Biochemist: The target is ubiquinol cytochrome c reductase subunit 6 from Ectocarpus: MDDDEPVDPLTGIRATCGETTACSATMSEYKACVERVTSKGFGTCEPWFFDYISCVDKCAAPKIMKATK

The starting antibody Fv, numbered sequentially along its heavy (HC) and light (LC) chains, is: VH: EVQLQQSGPELVKPGASVKMSCKASGYTFTDNVMHWNKQSHGKSLEWIGYILVLFGNTGYNHKFKGKATLTVDKSSSTAYMDVRTLTSEDSAVYYCGRTSPNSGPYWGQGTTLTVSS VL: DVLMTQTPLSLPVSLGDQASISCRSSQTLLHSNGNTYLEWYLQKPGQSPKLLIYKVSNRASGVPDRFSGSGSGTDFTLKISRVEAEDLGVYYCFQRLHTPYTFGGGTKLEIK

Here is the predicted structure of the unmutated complex.
Amino acid sequence: MDDDEPVDPLTGIRATCGETTACSATMSEYKACVERVTSKGFGTCEPWFFDYISCVDKCAAPKIMKATK
Amino acid sequence: EVQLQQSGPELVKPGASVKMSCKASGYTFTDNVMHWNKQSHGKSLEWIGYILVLFGNTGYNHKFKGKATLTVDKSSSTAYMDVRTLTSEDSAVYYCGRTSPNSGPYWGQGTTLTVSS
Amino acid sequence: DVLMTQTPLSLPVSLGDQASISCRSSQTLLHSNGNTYLEWYLQKPGQSPKLLIYKVSNRASGVPDRFSGSGSGTDFTLKISRVEAEDLGVYYCFQRLHTPYTFGGGTKLEIK
């Protein structure tokens, strides 16, 4: 992430959280869902997308609190 | 505060296409799912489809596949729905609605589409 | 497509009454992950629908505790313990497990 004086730390924190082992696992399950739905021609991946987003949110919350103190 | 501001009413002729917009503010657009729903006058709601904004994956109701196309512009936090080959049966109010893991869906004010010859 | 059947279609009440609305789905809404993807919405006159309940019984933020949801599998109920004027409108159940996602036909809550 390019650093400029008024950089939003939320974006960087969330990107880092997405790369953790736990959230990478949820991302893998999401990608598996997309492949299944594409193959079948029907279905929804919304629950798996939200699993990933929730994982990132859980990881990011304490880091955001620390960064904004 | 979350806001979904939809484009204004449309009066169009059969056979045309329309592209309506839904501009989001007050939340992180990419961390959310955008849905589109149709409500014909005096009738129940129909789900058209969704777009998983971060990755761009879409899912459509089979009744609207080939009829509606969902896109997003992340830089302007705007979702779009293009409805093609319009007939009088497409006359309805169209709602965008966002869902997130931690809060319930929020709906826009609706866009009224009237298809008339 | 999963059929969502609401009863009654119209529910006349006096303010302060208890109201009960039923929703039945043609397929189970229980996911193998243990969640049941059933929601309730209220559409007040002239407004867009607003979420009341998600995953059967969880109230959305800002929804008064006089609203409660219950049920499992294919049979679901929304209850309002004491109806207020702001509760009037059309209630919809909605399933978000099977594509296409589908709404019930609506129940109009109105004054006697």
């Amino acid at each position: 992430m390019d650093d400029d004086e008024p950089v939003d730390p939320l974006t960087g924190i969330r990107a880092t959280c997405g790369e953790t082992t736990a959230c990478s696992a949820t991302m893998s399950e999401y990608k598996a869902c997309v492949e299944r739905v594409t193959s079948k021609g029907f279905g929804t991946c919304e629950p798996w997308f939200f699993d990933y987003i929730s994982c990132v949110d859980k990881c990011a919350a304490p880091k955001i609190m620390k960064a904004t103190k | 505060e979350v806001q979904l501001q939809q484009s204004g009413p449309e009066l169009v002729k059969p056979g045309a296409s329309v592209k309506m917009s839904c501009k989001a503010s007050g939340y992180t657009f990419t961390d959310n799912v955008m849905h589109w729903n149709k409500q014909s006058h005096g009738k129940s709601l129909e789900w058209i489809g969704y777009i998983l904004v971060l990755f761009g994956n879409t899912g459509y109701n089979h009744k609207f596949k080939g009829k509606a196309t969902l896109t997003v512009d992340k830089s302007s936090s705007t979702a779009y729905m293009d409805v093609r080959t319009l007939t009088s049966e497409d006359s309805a109010v169209y709602y965008c609605g966002r869902t997130s893991p931690n809060s319930g869906p929020y709906w826009g004010q609706g866009t009224t589409l009237t298809v008339s010859s | 497509d999963v059929l969502m059947t609401q009863t009654p279609l119209s529910l006349p009440v006096s303010l302060g009454d208890q109201a009960s609305i039923s929703c039945r789905s043609s397929q189970t809404l229980l996911h193998s992950n243990g969640n049941t993807y059933l929601e309730w919405y209220l559409q007040k006159p002239g407004q867009s629908p607003k979420l009341l309940i998600y995953k059967v019984s969880n109230r959305a933020s800002g929804v008064p505790d006089r609203f409660s949801g219950s049920g499992s599998g294919t049979d679901f109920t929304l209850k309002i313990s004491r109806v207020e004027a702001e509760d009037l409108g059309v209630y919809y159940c909605f399933q978000r497990l099977h594509t296409p996602y589908t709404f019930g036909g609506g129940t109009k809550l109105e004054i006697k």

Structural biologist: Every structure and outcome here is computed, not measured.

Biochemist: What does HC S100Y do?

Structural biologist: Ser100 only grazes target Phe50. Predicted affinity is essentially unchanged, although tyrosine reaches target Ile53 and hydrogen-bonds to target Asp57. Those gains may just offset the cost of accommodating a ring.

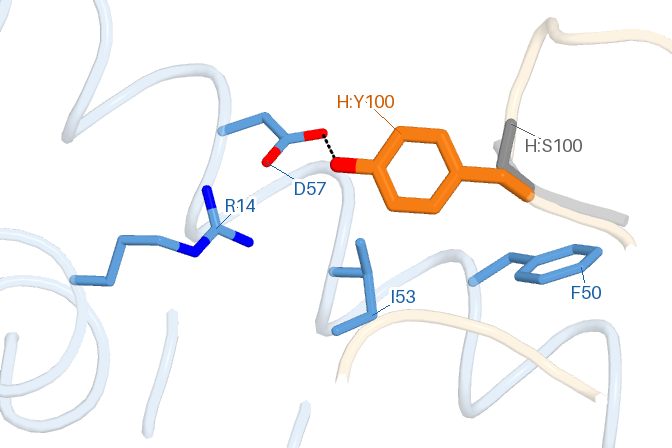
HC S100Y near target Phe50, Ile53 and Asp57, with the old side chain gray, the new orange and target residues blue. In every panel, a dashed line is a polar contact in that particular model; a bond that most other predictions lack is treated as absent in the text.

Biochemist: And HC P101G, in the same loop?

Structural biologist: Pro101 rests against target Phe50 and Ile53. The mutant comes out level in the prediction. Glycine hardly reaches Phe50, so proline's packing seems dispensable.

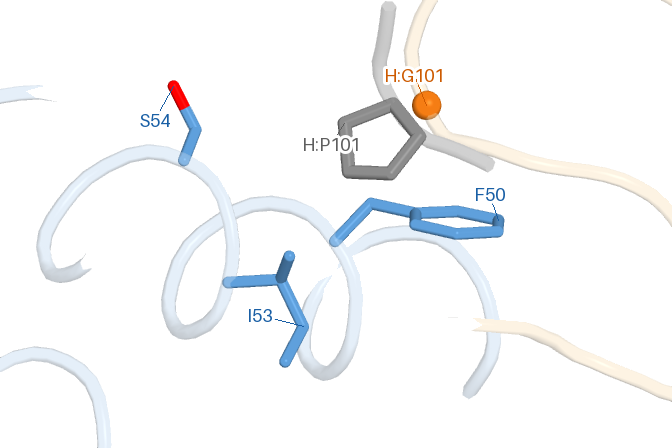
HC P101G beside target Phe50, Ile53 and Ser54.

Biochemist: What about HC T99M?

Structural biologist: Thr99 hydrogen-bonds to target Glu46 and touches Phe50. The predicted effect is neutral. Methionine keeps only the Phe50 contact, perhaps compensating with its larger nonpolar surface.

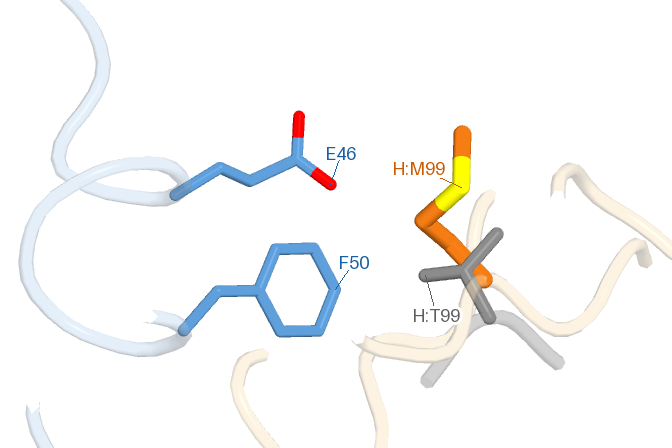
HC T99M with target Glu46 and Phe50.

Biochemist: Suppose HC D31S, L52F, L54F and T99F come together.

Structural biologist: Asp31 forms a salt bridge with target Arg14, Leu52 and Leu54 both meet target Phe49, and Thr99 bonds to Glu46. The combination is expected to reduce affinity. No reliable pose emerges; three new rings may crowd the interface, but no change is isolated.

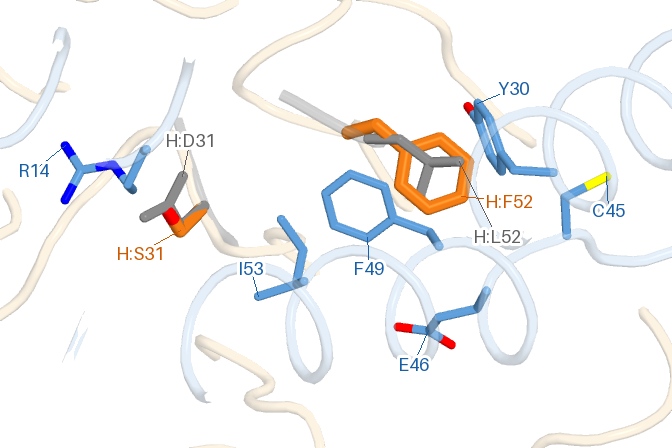
HC L52F and D31S with target Arg14, Tyr30, Glu46 and Phe49.

Biochemist: How does HC V33L fare?

Structural biologist: Val33 nestles against target Glu46, Phe49 and Phe50. With leucine the modelled interaction gets weaker. Its placement is uncertain, but the space may be too snug for a longer side chain.

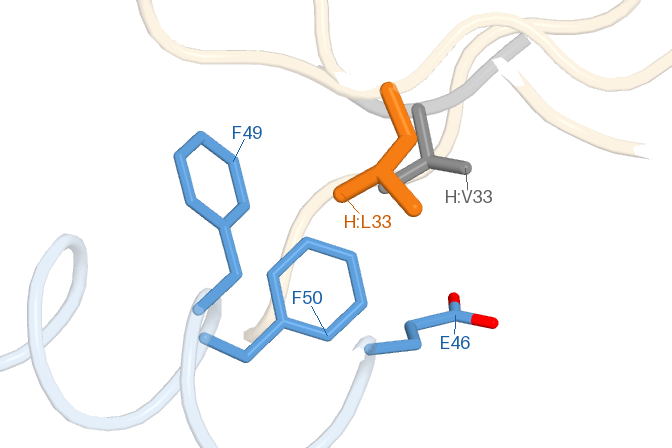
HC V33L among target Glu46, Phe49 and Phe50.

Biochemist: And HC Y50S, L54V and N57G?

Structural biologist: Tyr50 touches target Thr44 and hydrogen-bonds to the Cys45 backbone. Leu54 meets Phe49, while Asn57 bonds to target Tyr30 and touches Val34. This mutant comes out far behind in the prediction, with no dependable pose. Shortening all three probably removes too much contact.

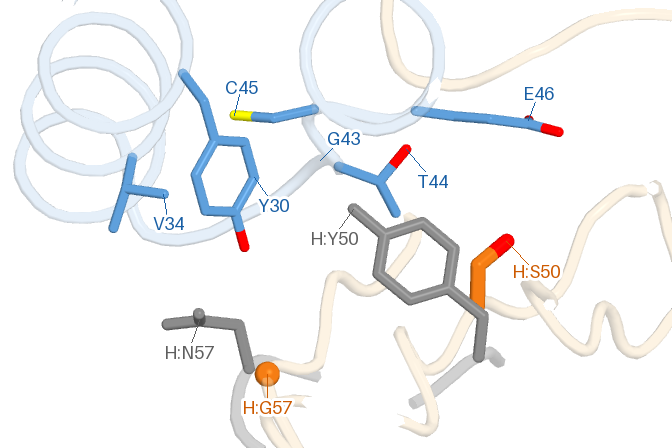
HC Y50S and N57G near target Tyr30, Val34, Thr44 and Cys45.

Biochemist: What does HC L52F do alone?

Structural biologist: Leu52 lies against target Tyr30, Cys45 and Phe49. Predicted affinity holds steady. The ring adds Glu46, but HC Tyr50 loses Thr44 and its Cys45 bond, and HC Asn57 loses Val34. Gains and losses apparently cancel.

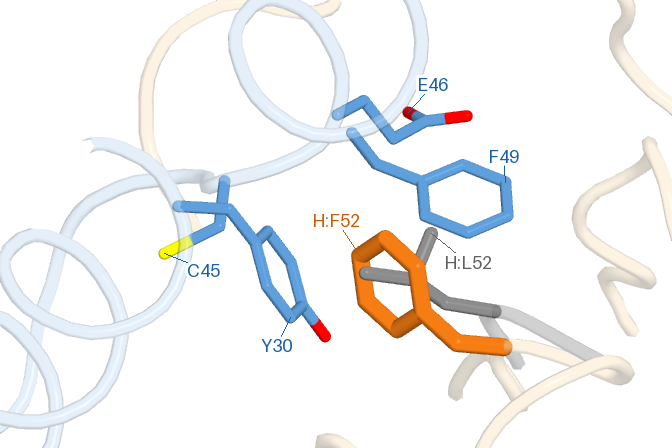
HC L52F among target Tyr30, Cys45, Glu46 and Phe49.

Biochemist: Take HC L52K with LC R96K, L97Y and Y101F.

Structural biologist: HC Leu52 occupies that largely nonpolar patch. On the LC, Arg96 pairs with target Glu46, Leu97 brushes Thr44, and Tyr101 hydrogen-bonds to both. The predicted effect is strongly negative, and the pose unresolved. Burying a lysine or disturbing Glu46's partners could each be costly.

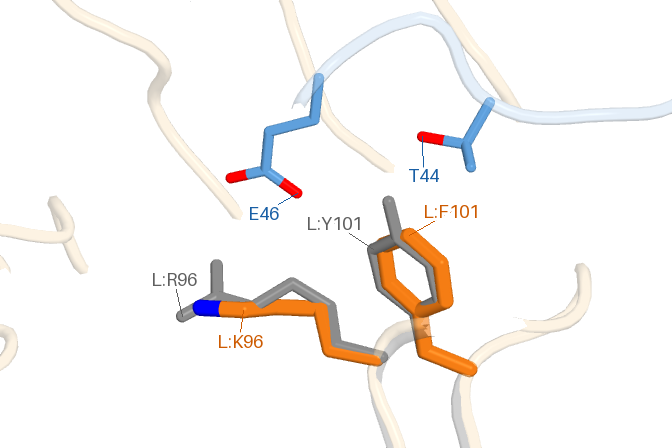
LC Y101F and R96K, laid onto the parent's pose, with target Thr44 and Glu46.

Biochemist: What about HC P101K?

Structural biologist: The proline sits on target Phe50 and Ile53. This change is expected to enhance affinity, and the mutant becomes the parent. Lysine touches Phe50 and Ser54 and forms a salt bridge with target Asp57. Since glycine gave no gain, reach and charge probably matter more than removing proline.

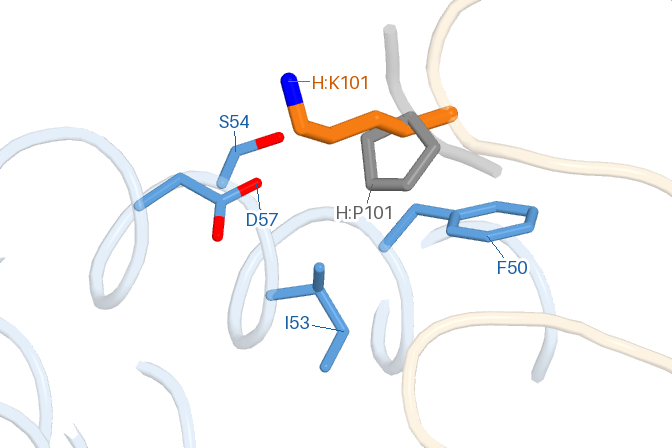
HC P101K with target Phe50, Ile53, Ser54 and Asp57.

Biochemist: And HC T99P on that parent?

Structural biologist: Thr99 still bonds to target Glu46. The modelled interaction gets much weaker. Proline touches Phe50 without that bond, but methionine lost it harmlessly, so I suspect proline's backbone constraint.

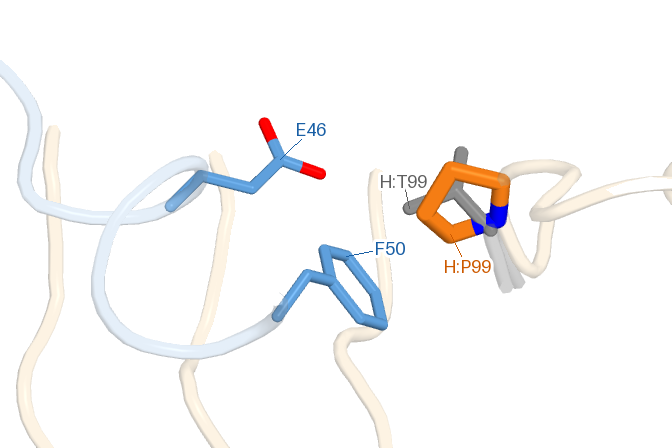
HC T99P beside target Glu46 and Phe50.

Biochemist: How about HC L52F, V53P, F55S and T99S?

Structural biologist: Leu52 meets target Tyr30, Cys45 and Phe49, and Val53 skims Phe49. Phe55 covers target Met27, Tyr30, Phe49 and Tyr52, while Thr99 bonds to Glu46. The mutant comes out far ahead in the prediction, so all four carry forward. Phe52 adds Glu46 contact, Pro53 makes no lasting contact, Ser55 hydrogen-bonds to Tyr30, and Ser99 keeps the Glu46 bond. L52F alone was neutral; perhaps a smaller neighbor or reshaped loop now accommodates it better.

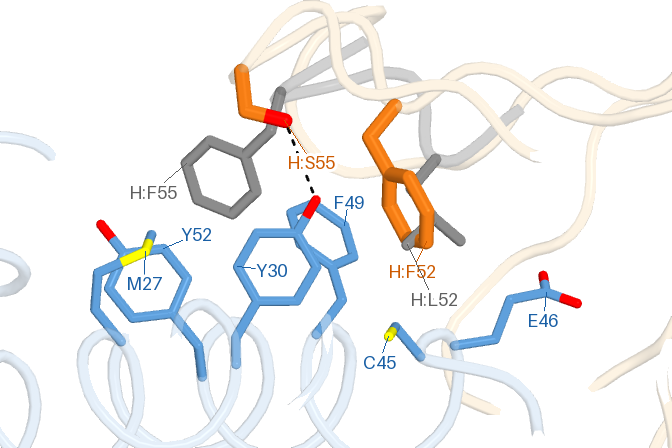
HC L52F and F55S with target Met27, Tyr30, Phe49 and Tyr52.

Biochemist: What follows from HC D31P, V33I, L54V and K101Y?

Structural biologist: Asp31 and Lys101 pair with target Arg14 and Asp57 respectively; Val33 and Leu54 touch Phe49. Affinity is expected to fall sharply. No trustworthy pose results, though removing both salt bridges is a plausible cause.

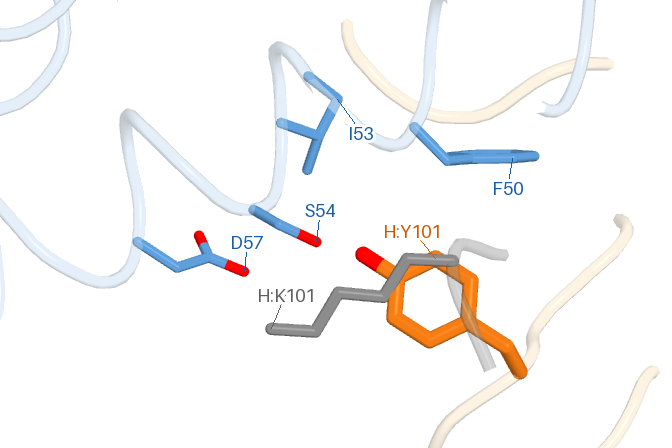
HC K101Y, laid onto the parent's pose, near target Phe50 and Asp57.

Biochemist: And HC N57E?

Structural biologist: Asn57 bonds to target Tyr30 and touches Val34. The prediction barely moves, so the parent stays. Glutamate keeps only Val34, suggesting the bond is expendable, perhaps because HC Ser55 also engages Tyr30.

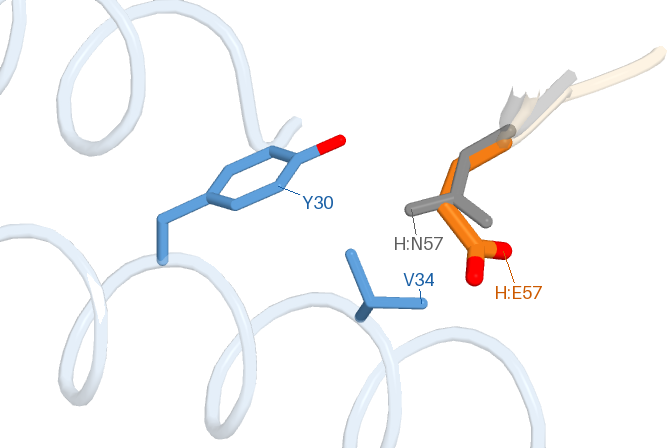
HC N57E with target Tyr30 and Val34.

Biochemist: Consider HC V33I, S55F and S100T with LC T99A.

Structural biologist: HC Val33 meets target Glu46, Phe49 and Phe50, Ser55 bonds to Tyr30, and Ser100 grazes Phe50. LC Thr99 touches target Gly43 and Thr44 and bonds to the Gly43 backbone. The predicted effect is heavily negative. Ile33 and Thr100 keep their predecessors' contacts, Phe55 trades the bond for packing, and Ala99 retains only Gly43 packing. The lost hydrogen bonds may be responsible, but crowding could contribute.

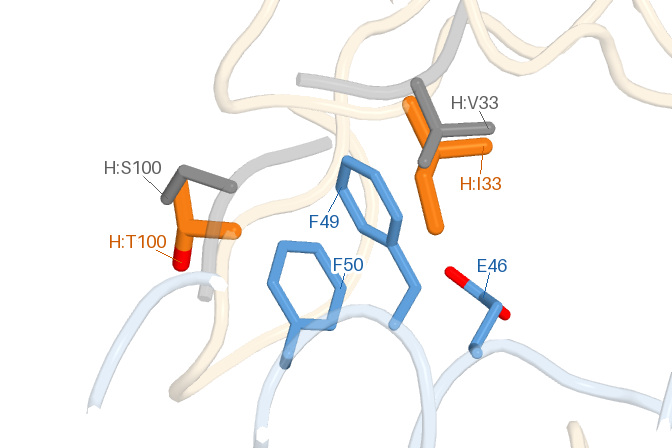
HC V33I and S100T near target Glu46, Phe49 and Phe50.

Biochemist: What of HC K101Y with LC H31D and T99I?

Structural biologist: HC Lys101 pairs with target Asp57, LC His31 leans on target Pro47, and LC Thr99 bonds to Gly43. The modelled interaction weakens greatly, leaving no credible pose. Tyrosine cannot form the salt bridge, nor isoleucine the side-chain hydrogen bond, so either loss might matter.

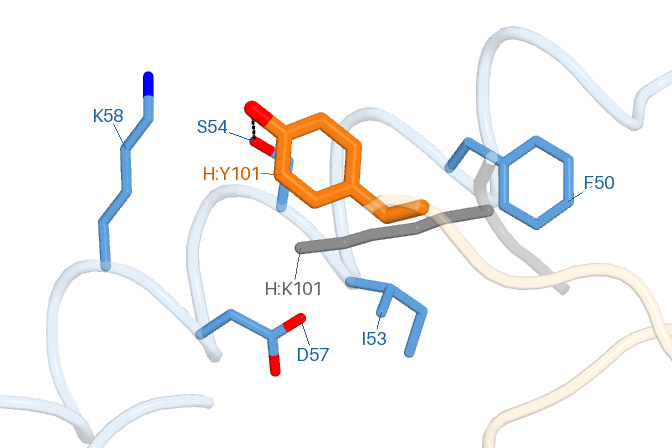
HC K101Y with target Phe50, Ile53, Ser54 and Asp57.

Biochemist: And HC N57D and P105M with LC L97R?

Structural biologist: HC Asn57 engages target Tyr30 and Val34, HC Pro105 has no stable contact, and LC Leu97 brushes Thr44. This mutant comes out ahead in the prediction and replaces the parent. HC Asp57 keeps both contacts, Met105 still has none, and Arg97 only skims Thr44. The contacts don't explain the gain.

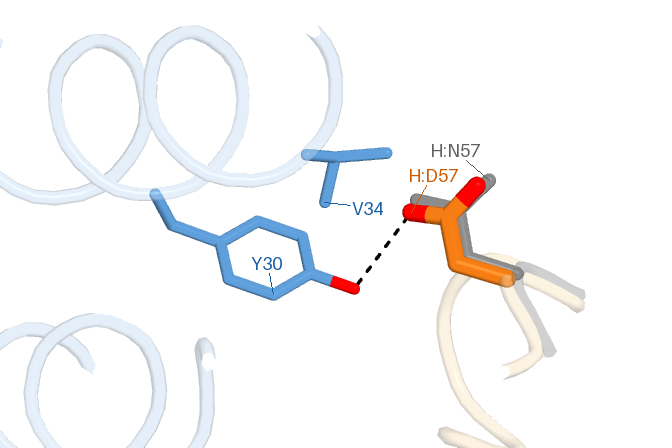
HC N57D with target Tyr30 and Val34.

Biochemist: Which design is best overall?

Structural biologist: That one, far ahead of the start in predicted affinity, with a confidently modelled interface. It carries HC L52F, V53P, F55S, N57D, T99S, P101K and P105M, plus LC L97R: VH: EVQLQQSGPELVKPGASVKMSCKASGYTFTDNVMHWNKQSHGKSLEWIGYIFPLSGDTGYNHKFKGKATLTVDKSSSTAYMDVRTLTSEDSAVYYCGRSSKNSGMYWGQGTTLTVSS VL: DVLMTQTPLSLPVSLGDQASISCRSSQTLLHSNGNTYLEWYLQKPGQSPKLLIYKVSNRASGVPDRFSGSGSGTDFTLKISRVEAEDLGVYYCFQRRHTPYTFGGGTKLEIK

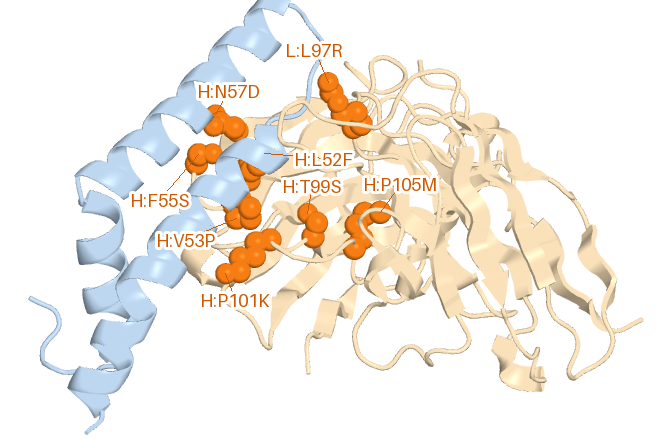
The whole complex, target pale blue and binder pale orange, with side chains differing from the start as orange spheres.

Biochemist: What does this target want from a binder?

Structural biologist: The predictions favor surrounding target Glu46 with polar partners: HC His35 and Ser99, and LC Arg96 and Tyr101. The aromatic patch of target Tyr30, Phe49 and Phe50 suits nonpolar side chains, compact valine at HC 33 and leucine or phenylalanine at HC 52. With Phe52, they favor serine at HC 55 and a short polar residue at HC 57, both bonding to Tyr30, though neither preference is isolated.

They also favor complementary charges, HC Asp31 for target Arg14 and HC Lys101 for target Asp57, and hydroxyls on HC Tyr50 and LC Thr99 for the target's backbone.

They disfavor leucine at HC 33, proline at HC 99, and combinations that strip several polar contacts. Extra contacts alone, as at HC 100, need not raise predicted affinity.